User: The target is a CBM-cenC domain-containing protein from Eubacteriales, possibly just one domain of it: MPQLLVNPGFETGLLAPWTSTGIVNVLTAPPDAAHTGTKSVELDSDTTGASISQIVFFPILPGSSLRLSFFLRRDAGFSTDITATVTNFGIPVLTISIPAASNPEEEENEWAYYEGYSSPLPFGAPFGVTVTVSIAGVPKGDAQVVFDDIFLFPFF

The starting design is a nanobody: EVQLQASGGGLVQPGGSLRLSCAASGIIFGINYISWYRQAPGKQREVVATITSQGHTKYQDSVEGRFTISRDMAKNTVYLQMNSLKPEDTAVYFCNAKYSELSKVEYWGQGTQVTVSS

Predicted complex (target, then binder):
Amino acid sequence: MPQLLVNPGFETGLLAPWTSTGIVNVLTAPPDAAHTGTKSVELDSDTTGASISQIVFFPILPGSSLRLSFFLRRDAGFSTDITATVTNFGIPVLTISIPAASNPEEEENEWAYYEGYSSPLPFGAPFGVTVTVSIAGVPKGDAQVVFDDIFLFPFF
Amino acid sequence: EVQLQASGGGLVQPGGSLRLSCAASGIIFGINYISWYRQAPGKQREVVATITSQGHTKYQDSVEGRFTISRDMAKNTVYLQMNSLKPEDTAVYFCNAKYSELSKVEYWGQGTQVTVSS
């Protein structure tokens, strides 16, 4: 696997090494719970939101870029924003913003693909990034999204 | 298949307490949400409380502070402890199980009647 994240499709059946906030479930059933394989992860918001994060250490070569990609499923009525970020020592280098229920590429409860790219990275000395995918809290309701196949690729 | 058996309903006076039980059996691997719903005469069925496989709980505003949902993992049973009962809590109570909030697959138990009257 040329991508950098560990357990990117949740096929271990465990969340590790991803850490979480809020309500997060590794889905192992029914058989159609996953985009690939048999497993995926559900983030379920209430008033506080939910997230998963992973720290990945690798040499950052000057001039390289990052591609973050994933599949997600949500209801057409999904009511909160989804954010995916890559940070290098707290500095955002890549952000994917997916607004609530307004994406014409999404049908109800169907897998949709998203990707984003960083600009070429300016530093060679710091290594490692934190990848976070998150949903914001909802004042009076639930918001749920299922992710699978979260990949991070360095490229030139 | 998942089978849910709800029990523990009855007649109580206002201010009284009841504990409802929802015993799950069958292929329960992967169930992440168990909820209690209620349906009063002439009203739509509504969610009362939910417990997740991680132990997170969520309550309808009208019961928060009075009702407690809990799980006995050894018995595969979810409880609804209902305290400070009011006439407005009178309803048939049902338990529900889901693998995921986005799954179309869900299971319902038979209802148990709760009546609060003086």
């Amino acid at each position: 696997m040329p991508q950098l994240l560990v357990n990117p499709g949740f096929e271990t059946g465990l969340l590790a090494p991803w850490t979480s906030t809020g309500i997060v479930n590794v889905l192992t059933a029914p058989p159609d719970a996953a985009h690939t394989g048999t497993k995926s992860v559900e983030l379920d918001s209430d008033t506080t939101g939910a997230s998963i994060s992973q720290i990945v250490f690798f040499p950052i070569l000057p001039g390289s870029s990052l591609r973050l990609s994933f599949f997600l499923r949500r209801d057409a009525g999904f009511s909160t924003d989804i954010t995916a970020t890559v940070t290098n020592f707290g500095i955002p280098v890549l952000t994917i913003s997916i607004p609530a229920a307004s994406n014409p590429e999404e049908e109800e409860n169907e897998w949709a693909y998203y990707e984003g790219y960083s600009s070429p990275l300016p530093f060679g000395a710091p290594f490692g990034v934190t990848v976070t995918v998150s949903i914001a809290g909802v004042p009076k309701g639930d918001a749920q999204v299922v992710f699978d196949d979260i990949f991070l690729f360095p490229f030139f | 298949e998942v089978q849910l058996q709800a029990s523990g309903g009855g007649l109580v006076q206002p201010g009284g307490s009841l504990r409802l039980s929802c015993a799950a059996s069958g292929i329960i691997f992967g169930i992440n949400y168990i909820s209690w719903y209620r349906q009063a005469p002439g009203k739509q069925r509504e969610v009362v409380a939910t417990i997740t496989s991680q132990g997170h709980t969520k309550y309808q505003d009208s019961v928060e502070g009075r009702f407690t949902i809990s799980r006995d993992m050894a018995k595969n049973t979810v409880y609804l402890q209902m305290n400070s009962l009011k006439p407005e809590d009178t309803a048939v109570y049902f338990c529900n199980a889901k693998y995921s909030e986005l799954s179309k697959v869900e299971y319902w138990g038979q209802g148990t009647q709760v009546t609060v009257s003086s």

How does it sit on the target?

Model: Every structure and binding change here is computed from modelled interfaces, not measured. Numbering is sequential along each chain, without an antibody scheme.

In the binder's CDR1, Tyr33 hydrogen-bonds to target Asn25, Glu42 and Asp44. CDR2 lies along the target strand from Ile23 to Asn25 and reaches Asp142. CDR3 covers target Ala29 and Pro30 in a loop, along with strand residues including Glu42 and Gln144.

User: Does the binder mutation p.His56Tyr do anything to binding at all?

Model: Yes, it weakens predicted binding. His56 in CDR2 rests against target Ile23, while the tyrosine variant has no reliable placement. The larger ring may fit poorly there.

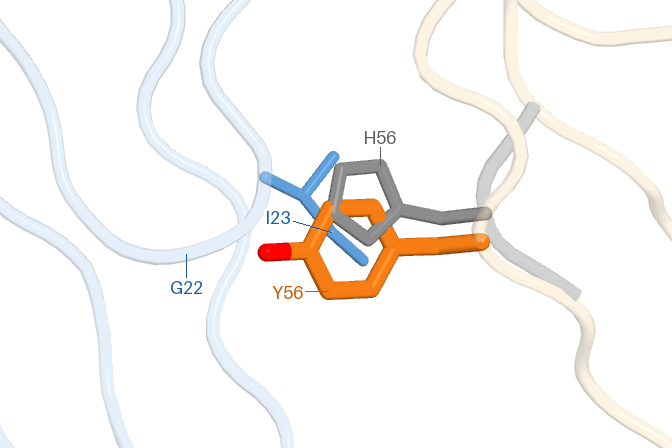
Close-up of p.His56Tyr, with the old side chain gray, the new one orange, and target Gly22 and Ile23 blue. Here and below, any dashes link polar atoms that lie close in one sampled model; the text goes by what most predictions agree on, which may be fewer bonds.

User: What's the verdict on p.Tyr33Gln?

Model: Unfavourable, with weaker predicted binding. Glutamine's position is uncertain. It can form hydrogen bonds, but probably cannot match tyrosine's reach or its packing against target Glu42 and Asp44.

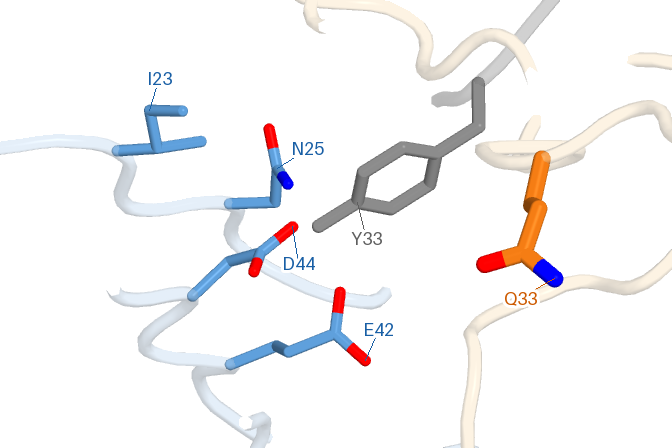
Binder p.Tyr33Gln with target Ile23, Asn25, Glu42 and Asp44.

User: Should I prioritize p.Glu101Met when choosing which binders to make?

Model: Yes, predicted binding rises, and this becomes the reference, the best design so far, on which further steps build. Glu101 in CDR3 puts a negative charge near target Asp44 and Asp142. Methionine keeps the backbone hydrogen bond to target Glu42 and the packing on Gln144, so relief of repulsion is the likely benefit. Binder Leu102 does lose its contact with target Val145.

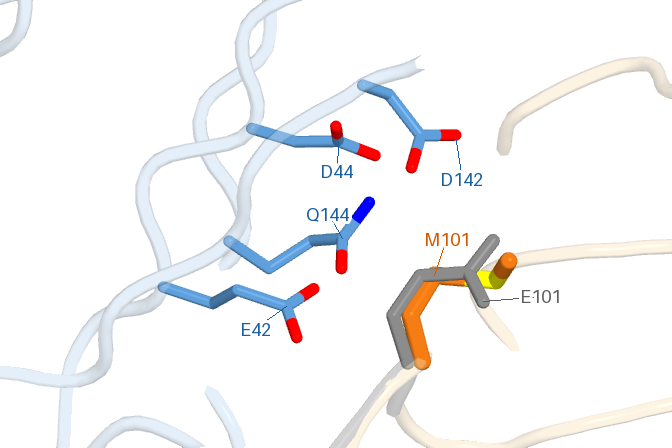
Binder p.Glu101Met with target Glu42, Asp44, Asp142 and Gln144.

User: Is the p.Tyr99Lys variant predicted to strengthen or weaken binding?

Model: It is predicted to weaken it greatly. Tyr99 in CDR3 lies against target Ala29, and the lysine variant cannot be placed with confidence. A flexible, charged chain is probably a poor cover for that nonpolar spot.

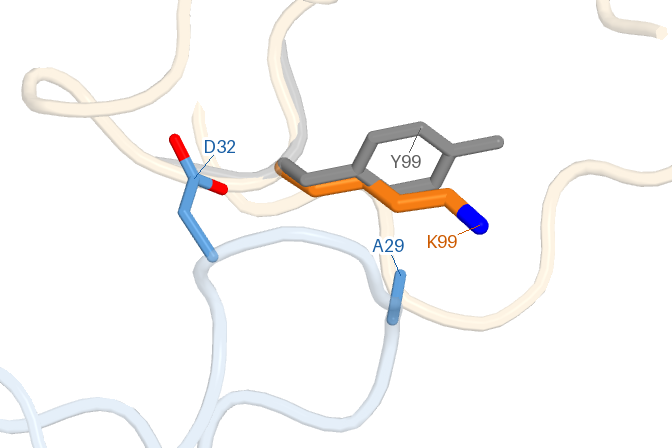
Binder p.Tyr99Lys with target Ala29 and Asp32.

User: Does p.Tyr33Asn affect binding?

Model: Yes, modelled binding drops sharply. No dependable arrangement emerges, but asparagine is plausibly too short to span target Asn25, Glu42 and Asp44 as tyrosine does.

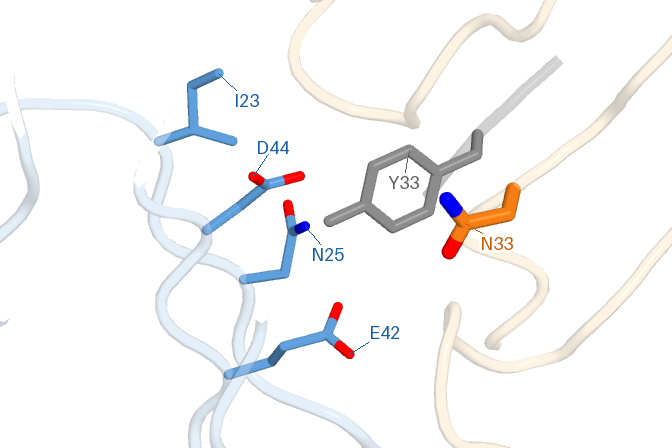
Binder p.Tyr33Asn with target Ile23, Asn25, Glu42 and Asp44.

User: What's the verdict on p.Leu102Tyr?

Model: Very unfavourable, with much weaker predicted binding. In the reference, Leu102 of CDR3 nestles against target Arg73, Asp75 and Gln144. Tyrosine's contacts are unresolved, though its long, rigid side chain may crowd that space.

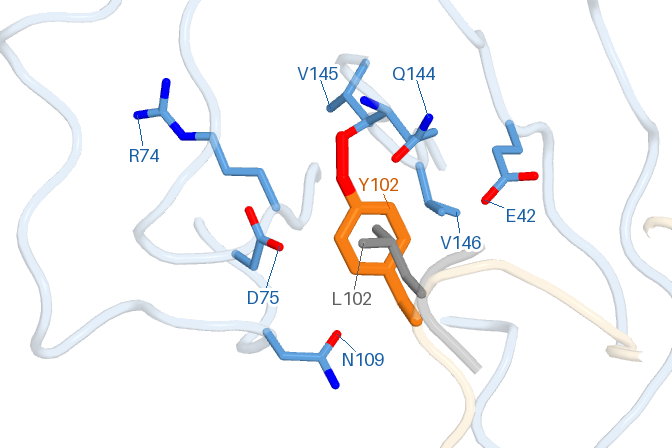
Binder p.Leu102Tyr with target residues including Asp75, Asn109 and Gln144.

User: Should I prioritize p.Leu102Gly?

Model: No, expected binding falls steeply. Glycine has no side chain to replace leucine's packing, and the variant's pose is uncertain. Together with the tyrosine result, this suggests the site needs filling by something of moderate size.

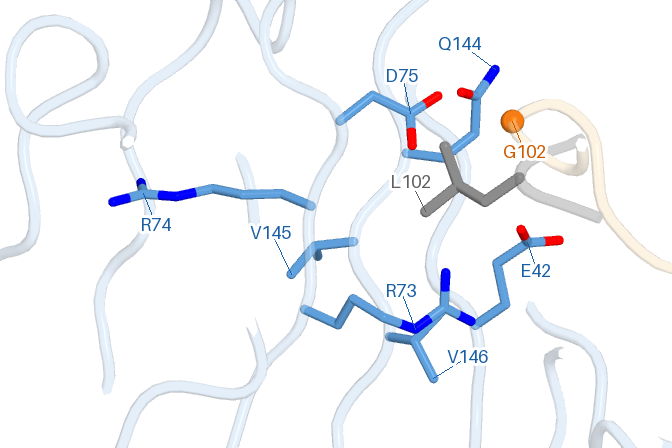
Binder p.Leu102Gly with target residues including Arg73, Asp75 and Gln144.

User: Is p.Asn32Thr predicted to strengthen or weaken binding?

Model: The prediction is weaker binding. Asn32 in CDR1 sits against target Asn25, whereas threonine has no trustworthy position. Branching next to the backbone may suit this spot less well.

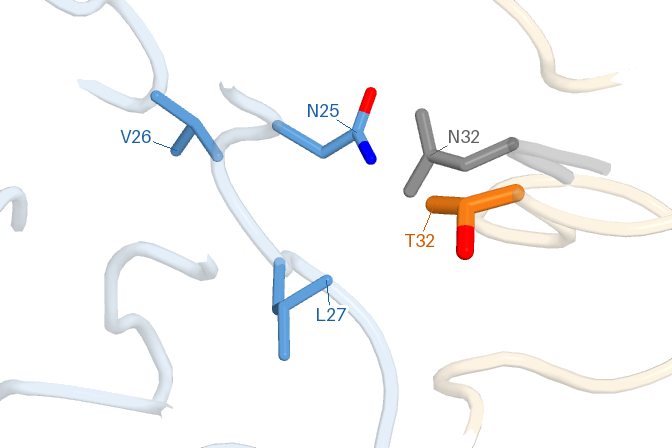
Binder p.Asn32Thr with target Asn25, Val26 and Leu27.

User: Does p.Asn32Ser do anything to binding?

Model: Yes, it weakens computed binding, again without a clear pose. Serine is unbranched, so branching cannot explain both results. Both replacements are shorter than asparagine and lack its amide, which may matter for meeting target Asn25.

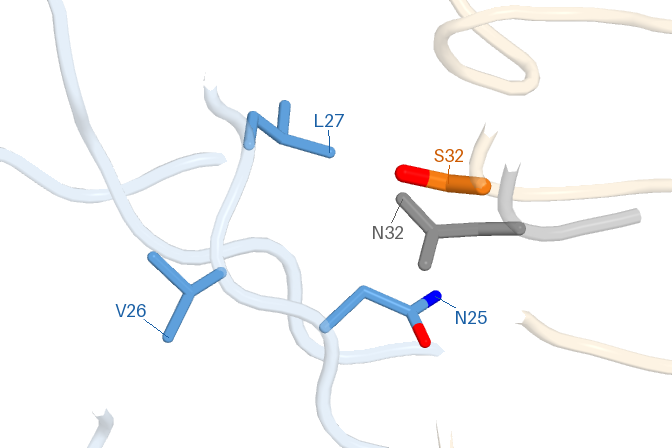
Binder p.Asn32Ser with target Asn25, Val26 and Leu27.

User: What's the verdict on p.Ser103Ala?

Model: Neutral. Predicted binding is about the same, and the reference keeps serine. Ser103 in CDR3 hydrogen-bonds to target Asp32, which alanine only grazes. Binder Lys58 also loses the salt bridge it makes to target Asp44 in the reference. The contacts don't explain why these losses cost so little.

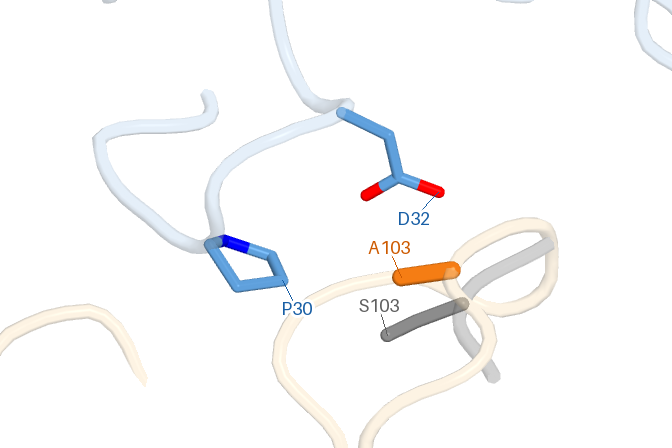
Binder p.Ser103Ala with target Pro30 and Asp32.

User: Should p.Tyr33Arg be a priority?

Model: No, predicted binding is far weaker. A positive charge might seem suited to target Glu42 and Asp44, yet the variant finds no convincing fit. As with glutamine and asparagine, the likely problem is losing tyrosine's combination of ring packing and hydrogen bonding.

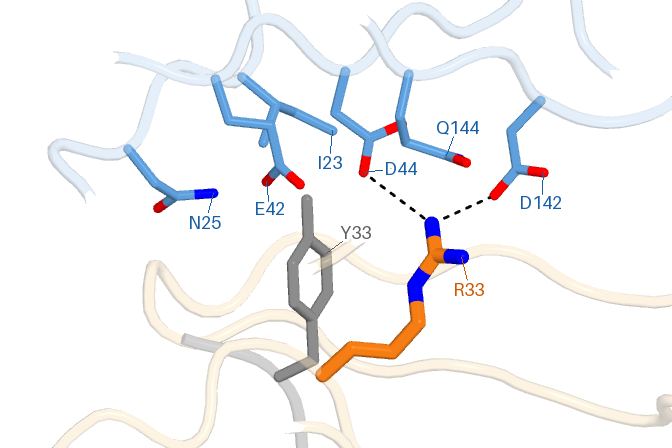
Binder p.Tyr33Arg with target residues including Asn25, Glu42 and Asp44.

User: Is p.Lys58Pro expected to strengthen or weaken binding?

Model: It is expected to weaken it severely. Lys58 in CDR2 forms salt bridges with target Asp44 and Asp142. The variant's geometry is uncertain, but proline has no charge to offer and may also distort the backbone.

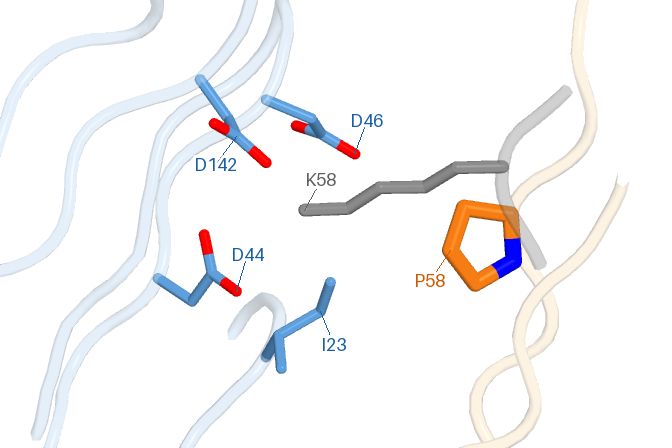
Binder p.Lys58Pro with target Ile23, Asp44, Asp46 and Asp142.

User: Does p.His56Gly change binding at all?

Model: Yes, it weakens modelled binding. Histidine's packing on target Ile23 disappears, and glycine makes no lasting contact. Since tyrosine also does worse, histidine's intermediate size may be what fits.

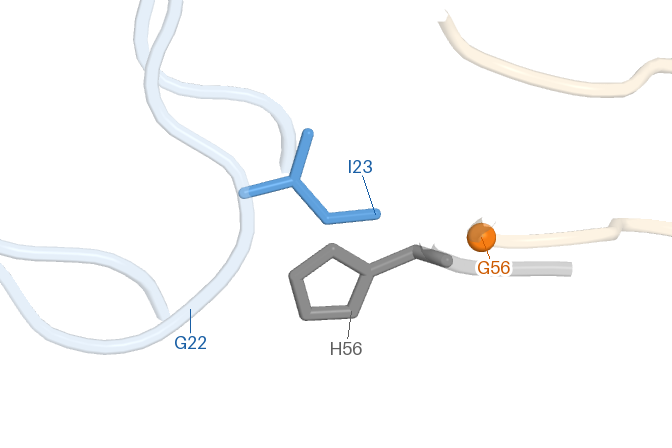
Binder p.His56Gly with target Gly22 and Ile23.

User: What's the verdict on p.Ser53Asn?

Model: Neutral, with predicted binding essentially unchanged, so the reference stays. Ser53 in CDR2 hydrogen-bonds to target Asn25, while asparagine merely brushes it. That bond appears to contribute little.

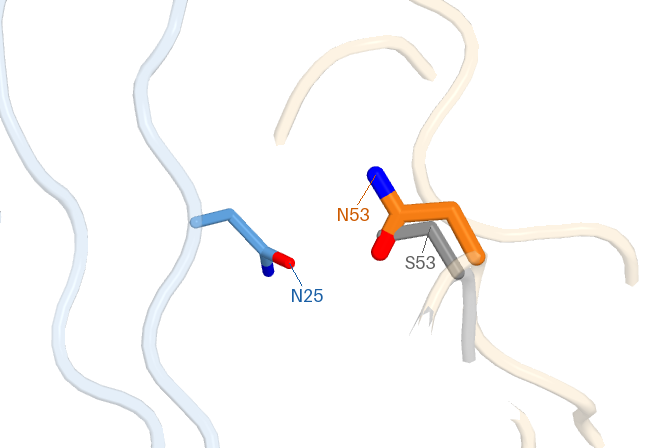
Binder p.Ser53Asn with target Asn25.

User: Should I prioritize p.Met101Phe?

Model: No, computed binding falls a long way. Met101 lies against target Gln144 and bonds through its backbone to Glu42, but phenylalanine cannot be reliably positioned. Lacking a charge seems insufficient here, and a slim, flexible chain probably matters too.

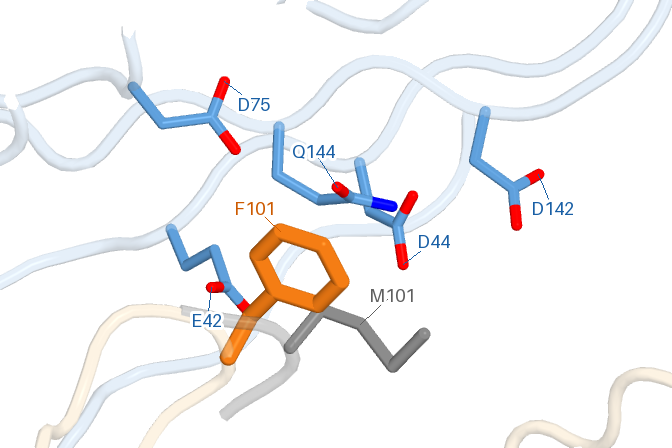
Binder p.Met101Phe with target Glu42, Asp44, Asp75, Asp142 and Gln144.

User: Is p.Lys58Arg predicted to strengthen or weaken binding?

Model: It is predicted to strengthen it greatly, and Arg58 joins Met101 in the reference. Arginine keeps the salt bridges to target Asp44 and Asp142 and adds packing against Asp142. Its broad, flat guanidinium group probably engages this acidic patch more fully than lysine's amine.

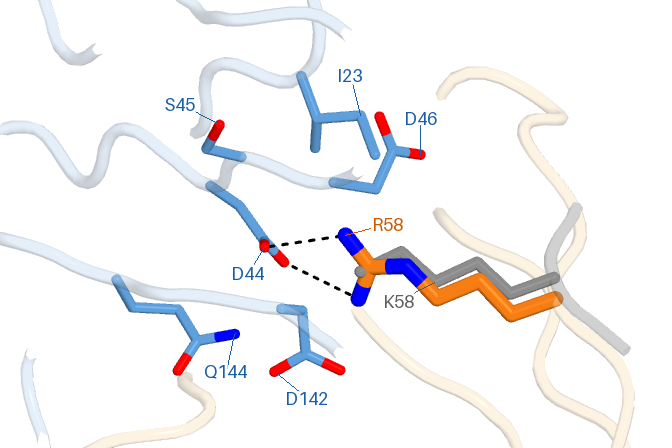
Binder p.Lys58Arg with target residues including Asp44, Asp46 and Asp142.

User: Does p.Val105Phe do anything to binding?

Model: Yes, it strengthens predicted binding and is carried into the reference. Val105 in CDR3 touches target Pro30, while phenylalanine extends over Pro30, Pro31 and Asp32. Aromatic rings often pack well on prolines, which may explain the gain.

Shifts elsewhere could also contribute. Binder Leu102 gains contact with target Val145 and Val146, and binder Lys104 gains a backbone hydrogen bond to target Asp32, although binder Thr52 loses contact with target Ile23.

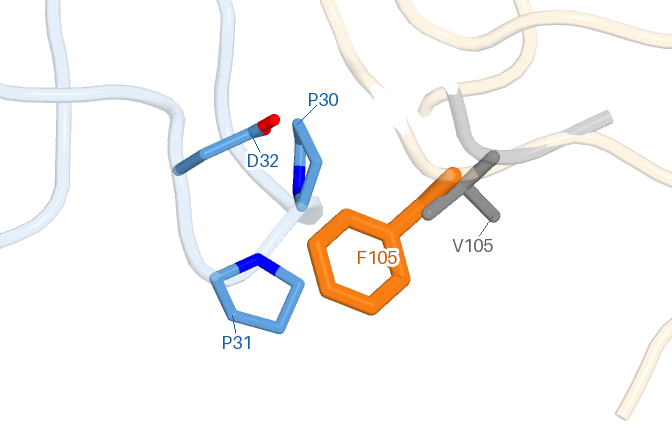
Binder p.Val105Phe with target Pro30, Pro31 and Asp32.

User: What's the verdict on p.Phe29Asp?

Model: Neutral. Expected binding hardly moves, and the reference keeps phenylalanine. Phe29 in CDR1 leans on target Thr28, whereas aspartate just skims target Ala29. Tolerance of so different a side chain suggests a peripheral position.

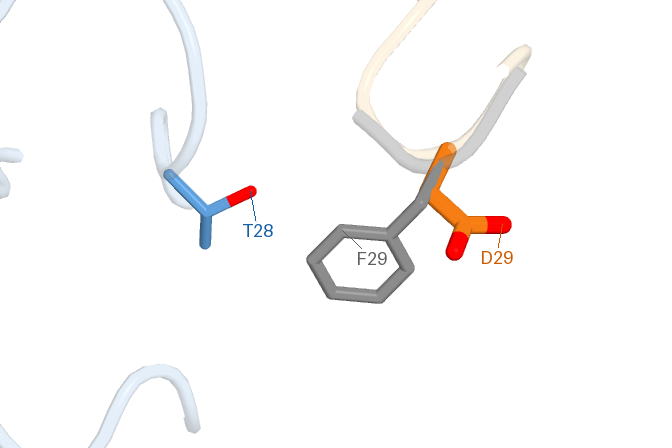
Binder p.Phe29Asp with target Thr28.

User: Which design is best overall?

Model: The one combining p.Lys58Arg, p.Glu101Met and p.Val105Phe. Its predicted binding is far better than the starting design's, and its interface is modelled with confidence.

Its sequence is: EVQLQASGGGLVQPGGSLRLSCAASGIIFGINYISWYRQAPGKQREVVATITSQGHTRYQDSVEGRFTISRDMAKNTVYLQMNSLKPEDTAVYFCNAKYSMLSKFEYWGQGTQVTVSS

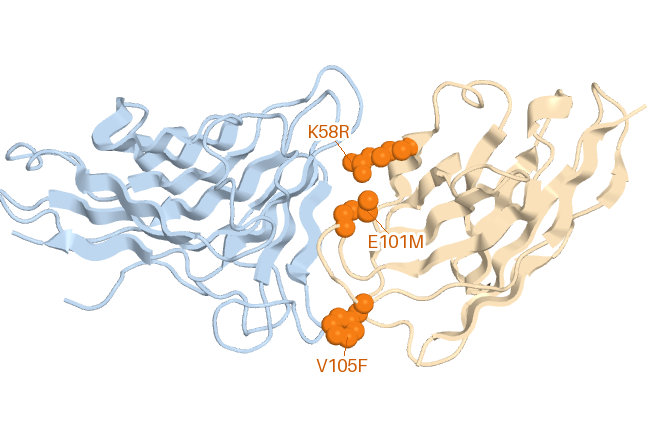
The whole final complex, with the target pale blue, the binder pale orange, and the side chains changed by p.Lys58Arg, p.Glu101Met and p.Val105Phe as orange spheres.

User: What does this target want from a binder?

Model: Around the target's acidic Glu42, Asp44 and Asp142, the predictions favour a binder with tyrosine at 33 for packing and hydrogen bonds, arginine at 58 for charge and breadth, and flexible, uncharged methionine at 101. Over the target loop from Ala29 to Asp32, they favour aromatic rings, supplied by binder Tyr99 and Phe105. They also favour keeping the binder's medium-sized, nonpolar Leu102 against target Gln144, its Asn32 amide against target Asn25, and its His56 ring against target Ile23.

Binder positions 29, 53 and 103 each tolerate the one substitution tried. The predictions argue against glutamate or a bulky ring at 101, proline at 58, replacing the tyrosines at 33 and 99, shortening the side chain at 32, and either stripping or enlarging those at 56 and 102.